# Mutating an antibody Fv against a sigma-70 domain

The starting design is an antibody Fv that sits across a helical patch and adjoining loops of its target, an RNA polymerase sigma-70 domain-containing protein from Gammaproteobacteria. All structures and outcomes here come from computation, not measurement.

Target: MEWLGELNPKQREVLARRFGLLGYEPSTLEDVGAEIGLTRERVRQIQVEALRRLREILSQQGLSLESLFNKLQ

Starting design: VH: QVQLVQSGAEVKKPGASVKVSCKAFGYTFTDFFIHWVRQAPGQGLEWVGWIYPKRGKTNYAQKFQGRVTMTRDTSISTAYMELSRLRSDDTAVYYCARGGEDDDGLPIWGQGTMVTVSS VL: DIQMTQSPSSVSASVGDRVTIACRASESIDDFLNWYQQRPGKAPQLLIYAADNLESGVPSRFSGSGSGTDFTLTINSLQPEDFATYYCQQSYLYPYTFGGGTKLEIK

In silico complex, binder last:
């Protein structure tokens, strides 16, 4: 999970809460927003950018976002 | 029109508590965060915390933790901030402010409530 | 806590001038930066959110730029109503923090 360290703290928390990483349980966009003081739309925007950045990092290492987050479904 | 209207000025002695109200008009009160921000005379702005009225969840700046309580009454679209064990350096204008629809700025502010703490 | 440093602390300018106000964060805050205007005796008013987005109803002579640690508010062609104090504010980490303010005065 060293790739999460490449994200800013807000991006990291959003992904962790959305997908149940770092000890969180998976939460909806609205529930994440309620916990961290952001609107649902702002949470969605942060998630999109965080996933885009992770895809770039993983592709440079020959990995895919799908293989990393396969368990989050 | 979207508006936040705050309770009137208060004068308190050290050690007392104050409770400031913030009534919302013109929007669905439960859909937006309410932030509290204070400004000491001649000074800048200081964030105190927020409340999410739909769920009552709060988040306080650490320096106020243990002295501040934020609540709401959704039946009258009103948020409250109570600050206890007042000291002279709590003298400030206290603002409530509503969060934005799609951003984390504060587009809507109340008129402010002056709280003066003097012995 | 993230410290927000504004410069200059005050500026004198004339109607029609272009003014630039700087804001620096003590660590990267990406685009989590908002700008407010406060007229004497009034509540702050949001001008710019997310570094460079103009709030609805704010005149187009205001603009914001920057990301990371260095941010700028620019006012083109100053108007009489623009003489006020300006604050930057980060919404990246709690507690939210404001810059010390920049007072814009009429020359």
């Amino acid at each position: 999970m060293e790739w999460l360290g490449e994200l800013n703290p807000k991006q990291r928390e959003v992904l962790a809460r959305r997908f149940g990483l770092l000890g969180y349980e998976p939460s909806t966009l609205e529930d994440v927003g309620a916990e961290i003081g952001l609107t649902r739309e702002r949470v969605r925007q942060i998630q999109v950018e965080a996933l885009r950045r992770l895809r770039e990092i993983l592709s440079q290492q020959g990995l895919s976002l799908e293989s990393l987050f396969n368990k989050l479904q | 029109q979207v508006q936040l209207v705050q309770s009137g000025a208060e004068v308190k002695k050290p050690g007392a508590s104050v409770k400031v109200s913030c009534k919302a008009f013109g929007y669905t009160f439960t859909d937006f965060f309410i932030h509290w921000v204070r400004q000491a005379p001649g000074q800048g702005l200081e964030w105190v915390g927020w409340i999410y009225p739909k769920r009552g969840k709060t988040n306080y700046a650490q320096k106020f933790q243990g002295r501040v309580t934020m609540t709401r009454d959704t039946s009258i679209s009103t948020a409250y901030m109570e600050l206890s064990r007042l000291r002279s350096d709590d003298t400030a204008v206290y603002y409530c402010a509503r969060g934005g629809e799609d951003d984390d700025g504060l587009p809507i502010w109340g008129q402010g409530t002056m709280v003066t703490v003097s012995s | 806590d993230i410290q927000m440093t504004q410069s200059p602390s005050s500026v004198s300018a004339s109607v029609g001038d272009r003014v630039t106000i700087a804001c620096r964060a003590s660590e990267s805050i990406d685009d989590f930066l908002n700008w407010y205007q406060q007229r004497p005796g009034k509540a702050p008013q949001l001008l710019i959110y997310a570094a460079d987005n103009l709030e609805s109803g704010v005149p187009s002579r205001f603009s914001g730029s920057g990301s990371g640690t260095d941010f700028t508010l620019t006012i083109n062609s100053l108007q009489p109503e623009d003489f006020a104090t300006y604050y930057c504010q980060q919404s990246y980490l709690y507690p939210y923090t404001f810059g010390g303010g920049t007072k814009l005065e009429i020359k």

HC and LC mark the binder's heavy and light chains, each numbered sequentially. HC Phe33, Trp50 and Tyr52 together cover target Ala34, Gly37 and Leu38. Beside them, HC Lys54, Arg55 and Lys57 form salt bridges with target Glu30, Asp31 and Glu35, respectively. The light chain meets the target from Asn8 to Lys10 and also reaches Ile36, Arg42 and Ile46.

## Trial 1: LC Asp31 to Glu

LC Asp31 forms a salt bridge with target Arg42, and glutamate carries the same charge one carbon farther out. Predicted binding is essentially unchanged, and the mutation is not kept. Glu31 loses the bridge and only grazes target Asn8, where neighboring contacts rearrange, while HC Asp102 gains a hydrogen bond to target Gln45. The gains and losses may cancel.

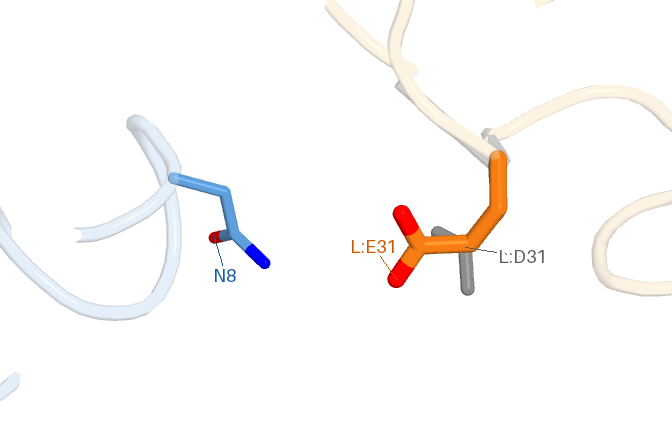
LC Asp31 to Glu near target Asn8, with the old binder laid onto the new pose, the old side chain gray, the new one orange and the target blue. In every panel, a dashed line is a polar contact in that particular model; the text counts only contacts that most of the models share.

## Trial 2: LC Tyr92 to Lys

LC Tyr92, in CDR-L3, rests against target Asn8 and Pro9 and makes a backbone hydrogen bond to Lys10. Lysine is predicted to be harmful. The variant cannot be placed reliably, but a positive charge plausibly fits poorly beside target Lys10.

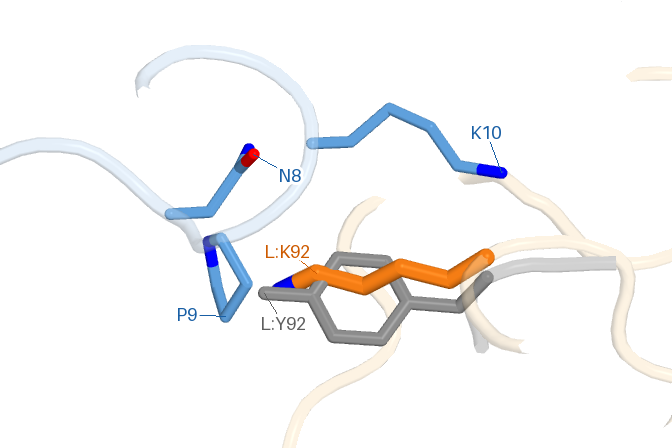
LC Tyr92 to Lys, laid onto the earlier pose, with target Asn8, Pro9 and Lys10.

## Trial 3: LC Phe32 to Trp

LC Phe32, in CDR-L1, lies against target Lys10, Arg42 and Ile46. Enlarging it to tryptophan is predicted to be neutral, so phenylalanine stays. The indole touches the same residues, suggesting that there is room for a larger ring but little reward for it.

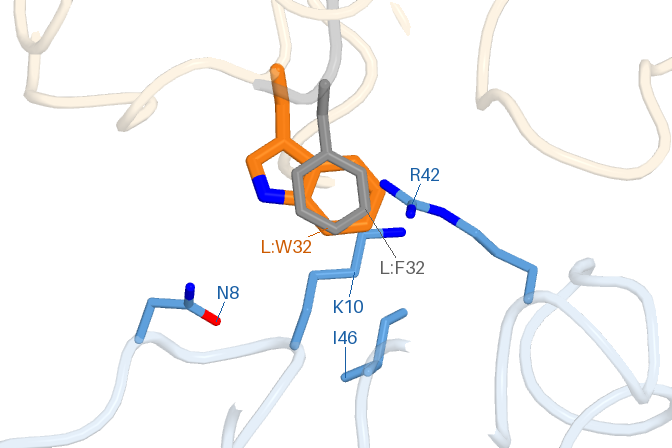
LC Phe32 to Trp with target Asn8, Lys10, Arg42 and Ile46.

## Trial 4: LC Tyr94 to Leu

LC Tyr94 leans on target Ile36 and hydrogen-bonds to its backbone. The leucine variant is predicted to bind more weakly. Its placement is uncertain, though leucine has neither the flat ring nor the hydroxyl, and either loss could matter.

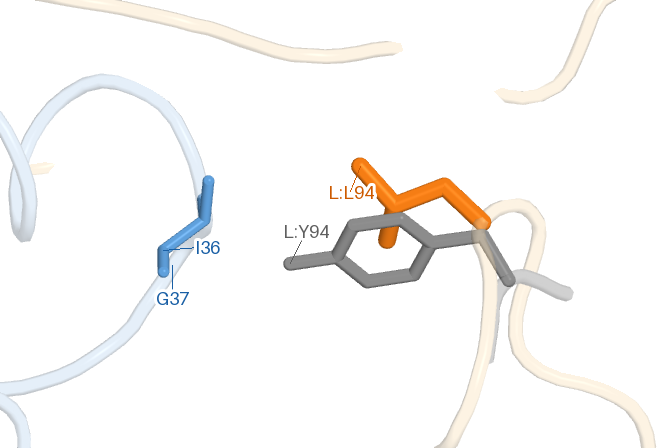
LC Tyr94 to Leu beside target Ile36 and Gly37.

## Trial 5: HC Phe33 to Leu and LC Tyr92 to Ser

HC Phe33 covers target Ala34, Gly37 and Leu38, while LC Tyr92 covers Asn8 and Pro9. Replacing them with leucine and serine is predicted to be deleterious. No dependable model of the complex emerges. Both chains probably lose packing surface, but the cost cannot be assigned to either mutation.

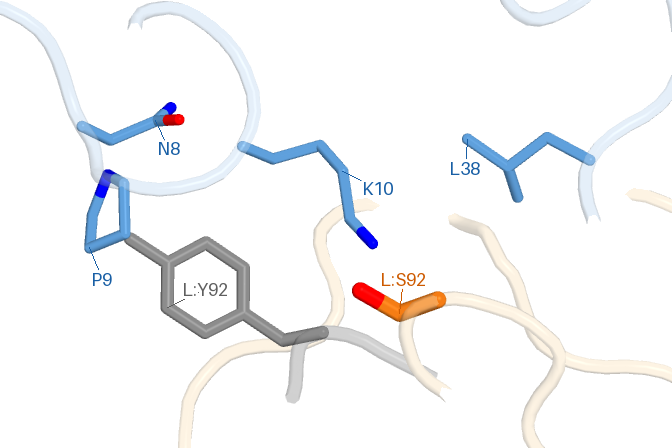
LC Tyr92 to Ser with target Asn8, Pro9, Lys10 and Leu38.

## Trial 6: HC Trp50 to Ala and HC Arg55 to Asn

In CDR-H2, HC Trp50 lies over target Gly37, and HC Arg55 touches Ala34 and pairs with Asp31. Together, alanine and asparagine are expected to reduce affinity. The new contacts are unresolved, and the missing ring, the missing charge or both could be responsible.

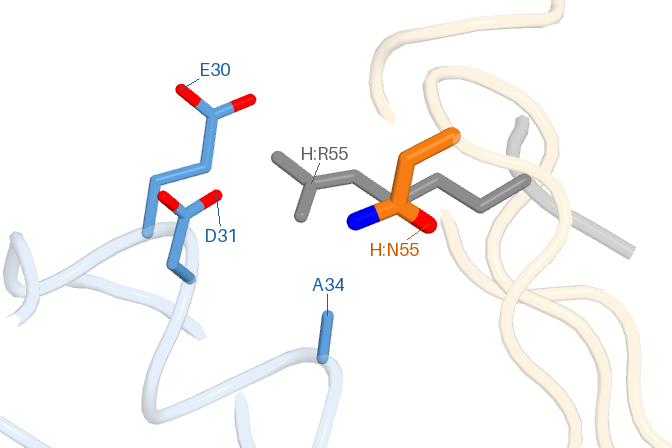
HC Arg55 to Asn with target Glu30, Asp31 and Ala34.

## Trial 7: HC Trp50 to His

Here HC Trp50 alone changes, trading the indole over target Gly37 for a smaller, more polar ring. Predicted binding is reduced, and the Fv finds no clear position. Glycine leaves the target backbone exposed, and a broad indole probably covers it better than histidine can.

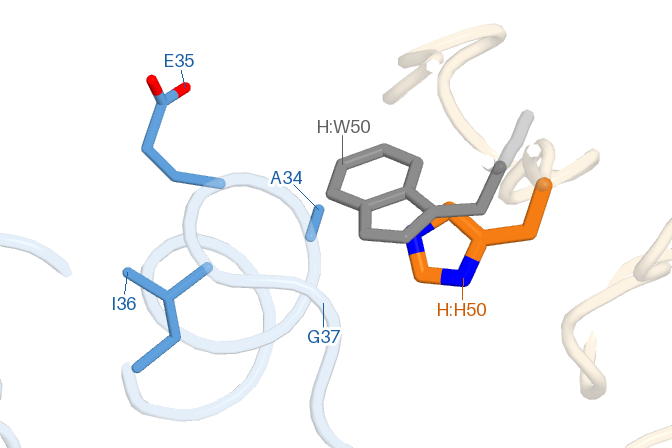
HC Trp50 to His beside target Ala34 through Gly37.

## Trial 8: HC Trp50 to Met and HC Gly100 to Gln

Methionine replaces HC Trp50 over target Gly37, and glutamine replaces HC Gly100, which just brushes target Thr39. The pair is predicted to be harmful, leaving the starting design as the best design so far. Without a trustworthy structure, the cause is open: flexible methionine may substitute poorly for a flat ring, or glutamine may crowd CDR-H3.

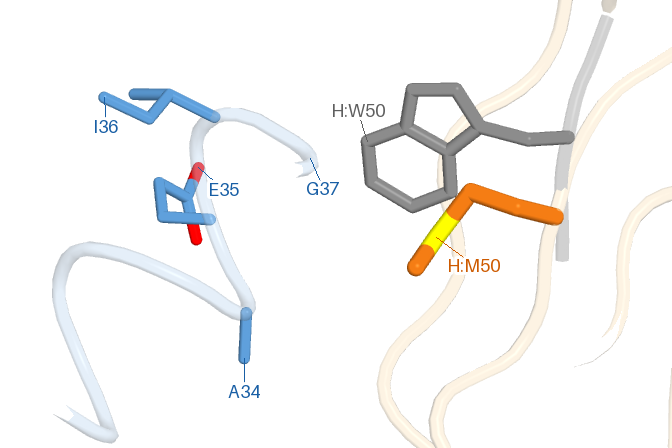
HC Trp50 to Met beside target Ala34 through Gly37.

## Trial 9: LC Phe32 to Tyr

This mutation adds a hydroxyl to the LC ring that contacts target Lys10, Arg42 and Ile46. Predicted binding is greatly improved, and the variant becomes the best design so far. Tyr32 stays against target Lys10, gives up the packing with Arg42 and Ile46, and hydrogen-bonds to Asn8. Across the interface, HC Tyr52 gains a hydrogen bond to target Glu30. Since tryptophan makes little difference here, the benefit likely comes from a well-placed polar group rather than bulk, perhaps with a small shift in how the Fv sits.

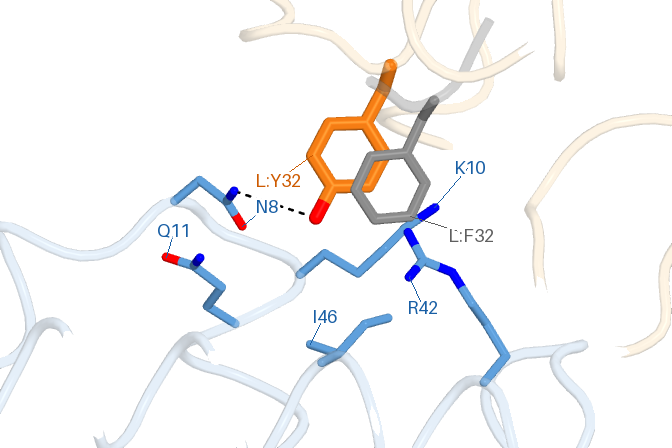
LC Phe32 to Tyr with target Asn8, Lys10, Gln11, Arg42 and Ile46.

## Trial 10: LC Tyr94 to Ser

LC Tyr94 holds target Ile36 by packing and a hydrogen bond, and serine offers a hydroxyl without the ring. The mutation is predicted to be strongly deleterious. No reliable pose results, but serine is probably too short to reach the target backbone. Taken with the leucine trial, this suggests that neither a nonpolar side chain nor a hydroxyl is enough by itself.

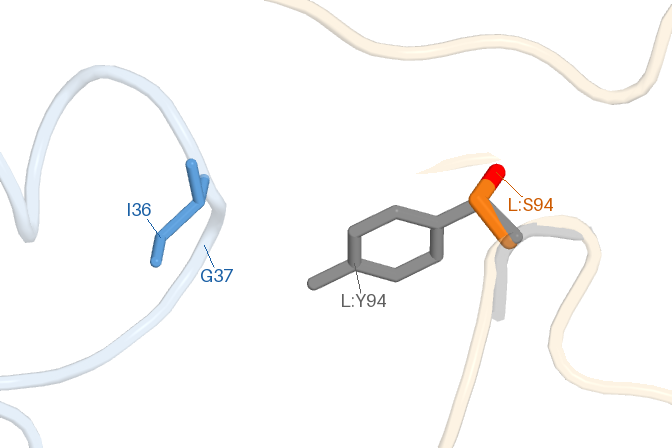
LC Tyr94 to Ser beside target Ile36 and Gly37.

## Trial 11: HC Lys57 to Trp

HC Lys57 now runs along target Ala34 and Glu35, forming a salt bridge with the latter. With tryptophan, the design is predicted to bind far more weakly. Its position on the target is undetermined. Losing the charge opposite an acidic helix is a likely cause, and the bulky ring may also fit badly.

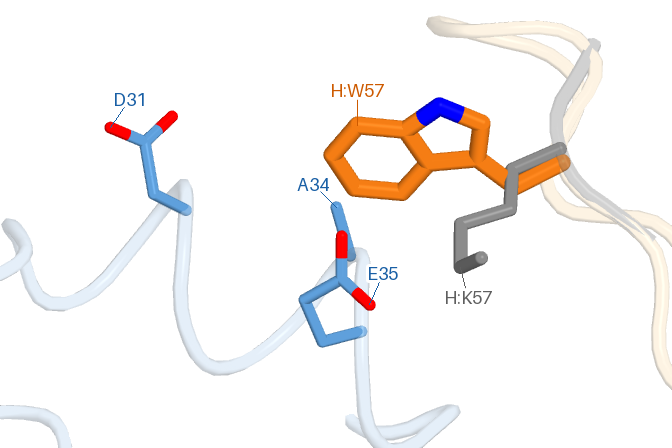
HC Lys57 to Trp, laid onto the earlier pose, with target Asp31, Ala34 and Glu35.

## Trial 12: HC Asp102 to Thr and HC Asp103 to His

In CDR-H3, HC Asp102 skims target Glu41, Arg42 and Gln45, and HC Asp103 skims Arg42. The double mutation is predicted to be helpful, and both changes are carried forward. Threonine and histidine make the same faint contacts, so the contacts do not explain the gain. Reducing the charge of a very acidic loop might help, but neither mutation can be credited alone.

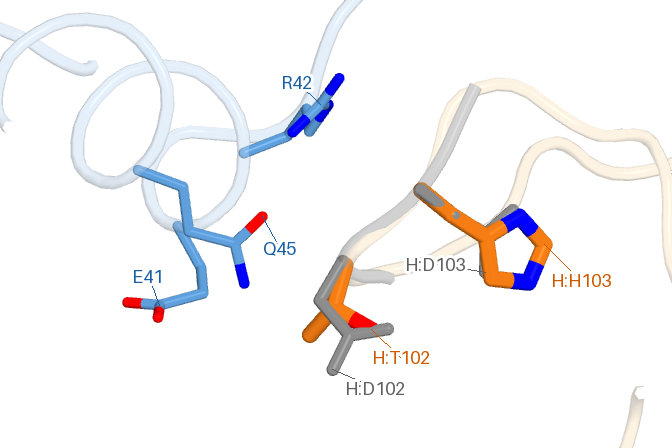
HC Asp102 to Thr and HC Asp103 to His with target Glu41, Arg42 and Gln45.

## Trial 13: LC Tyr92 to Leu

LC Tyr92 still rests on target Asn8 and Pro9. Leucine is expected to enhance affinity and joins the best design so far. It keeps both contacts, while HC Phe33 extends its reach to target Gly33. A compact, nonpolar side chain may suit the proline ring and let the Fv settle more closely.

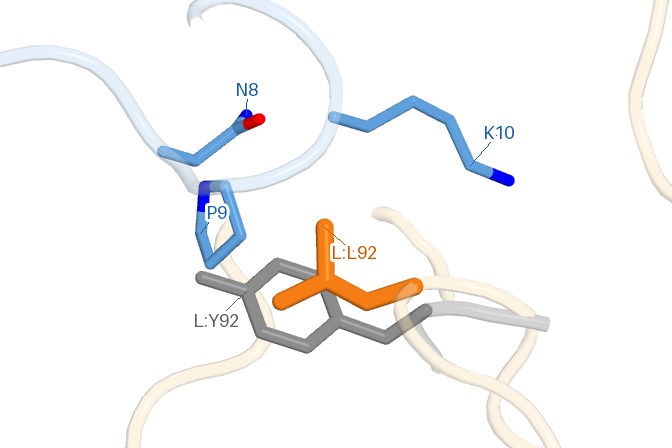
LC Tyr92 to Leu with target Asn8, Pro9 and Lys10.

## Trial 14: LC Leu92 to Lys

Lysine now replaces the LC leucine lying against target Asn8 and Pro9. Predicted binding is sharply reduced, so leucine stays. As in the earlier lysine trial, the complex cannot be modelled with confidence. The charged amine may be costly to bury here, or may be repelled by target Lys10.

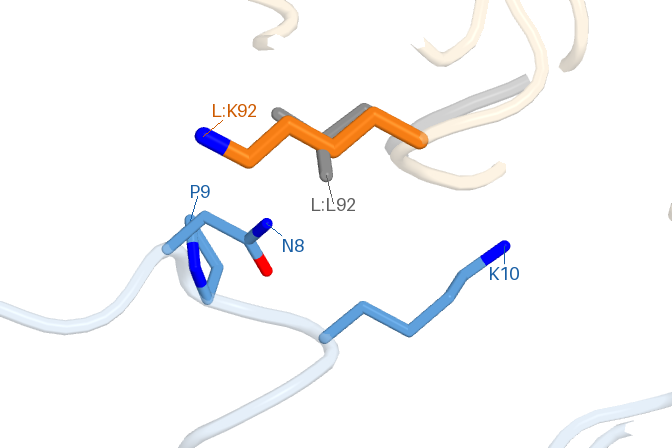
LC Leu92 to Lys, laid onto the earlier pose, with target Asn8, Pro9 and Lys10.

## Trial 15: HC Thr102 to Ala

HC Thr102 has only glancing contact with target Glu41, Arg42 and Gln45. Trimming it to alanine is predicted to be harmless, but brings no clear gain and is not adopted. Alanine grazes the same residues, which suggests that threonine's hydroxyl and branching contribute little.

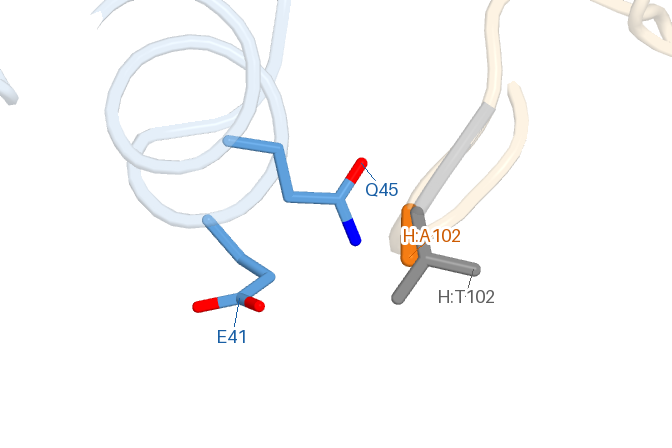
HC Thr102 to Ala near target Glu41 and Gln45.

## Trial 16: HC Lys54 to Ser and HC Thr102 to Ala

Serine replaces HC Lys54, which pairs with target Glu30, and alanine again replaces the lightly engaged HC Thr102. The combination is predicted to be about neutral and is not kept. Ser54 makes no lasting contact, HC Arg55 loses a bridge it has acquired to target Glu30, and HC Lys57 leaves target Ala34. Meanwhile, HC Ala102 gains a backbone hydrogen bond to target Gln45. That bond may offset the losses, or the bridges to Glu30 may be worth little.

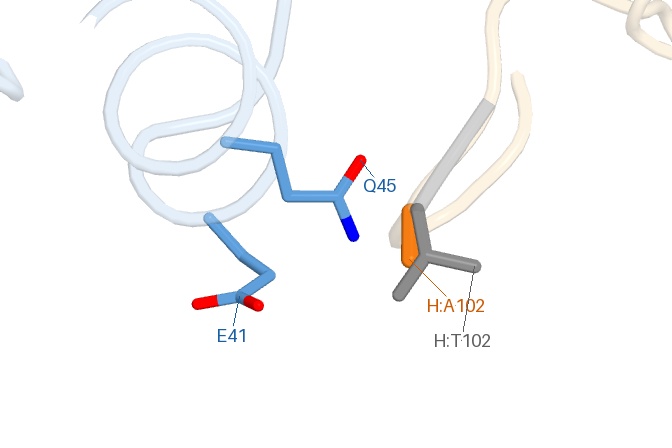
HC Thr102 to Ala in the double mutant, near target Glu41 and Gln45.

## The final design

The best design overall combines LC Phe32 to Tyr, LC Tyr92 to Leu, HC Asp102 to Thr and HC Asp103 to His. It is predicted to bind far more tightly than the starting design, and its interface is modelled with confidence.

Final design: VH: QVQLVQSGAEVKKPGASVKVSCKAFGYTFTDFFIHWVRQAPGQGLEWVGWIYPKRGKTNYAQKFQGRVTMTRDTSISTAYMELSRLRSDDTAVYYCARGGETHDGLPIWGQGTMVTVSS VL: DIQMTQSPSSVSASVGDRVTIACRASESIDDYLNWYQQRPGKAPQLLIYAADNLESGVPSRFSGSGSGTDFTLTINSLQPEDFATYYCQQSLLYPYTFGGGTKLEIK

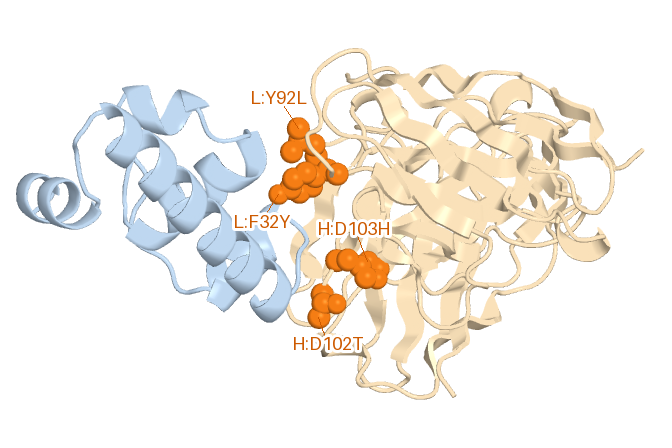
The final complex, with the target pale blue, the binder pale orange and the mutated side chains as orange spheres.

## What this target wants from a binder

Around target Asn8, Pro9 and Lys10, the predictions favor tyrosine at LC 32 and nonpolar leucine at LC 92. Tyr32 brings the largest predicted gain, although in the final model it only lies against Lys10, and LC Asp30 supplies the hydrogen bond to Asn8. Target Lys10 also has a backbone hydrogen bond with LC Ser91 and a salt bridge with HC Asp104, which reaches target Arg42 as well.

From target Gly33 to Leu38, the predictions favor aromatic side chains: HC Trp50 over Gly37, LC Tyr94 against Ile36, and probably HC Phe33, which is never mutated alone. The target's acidic helix is matched by positive HC Lys57 and Arg55, with the clearer evidence for Lys57. HC Lys54 appears more replaceable, and HC 102 accepts either threonine or alanine.

The predictions argue against lysine at LC 92, smaller replacements for HC Trp50 or LC Tyr94, and a bulky, uncharged ring in place of HC Lys57.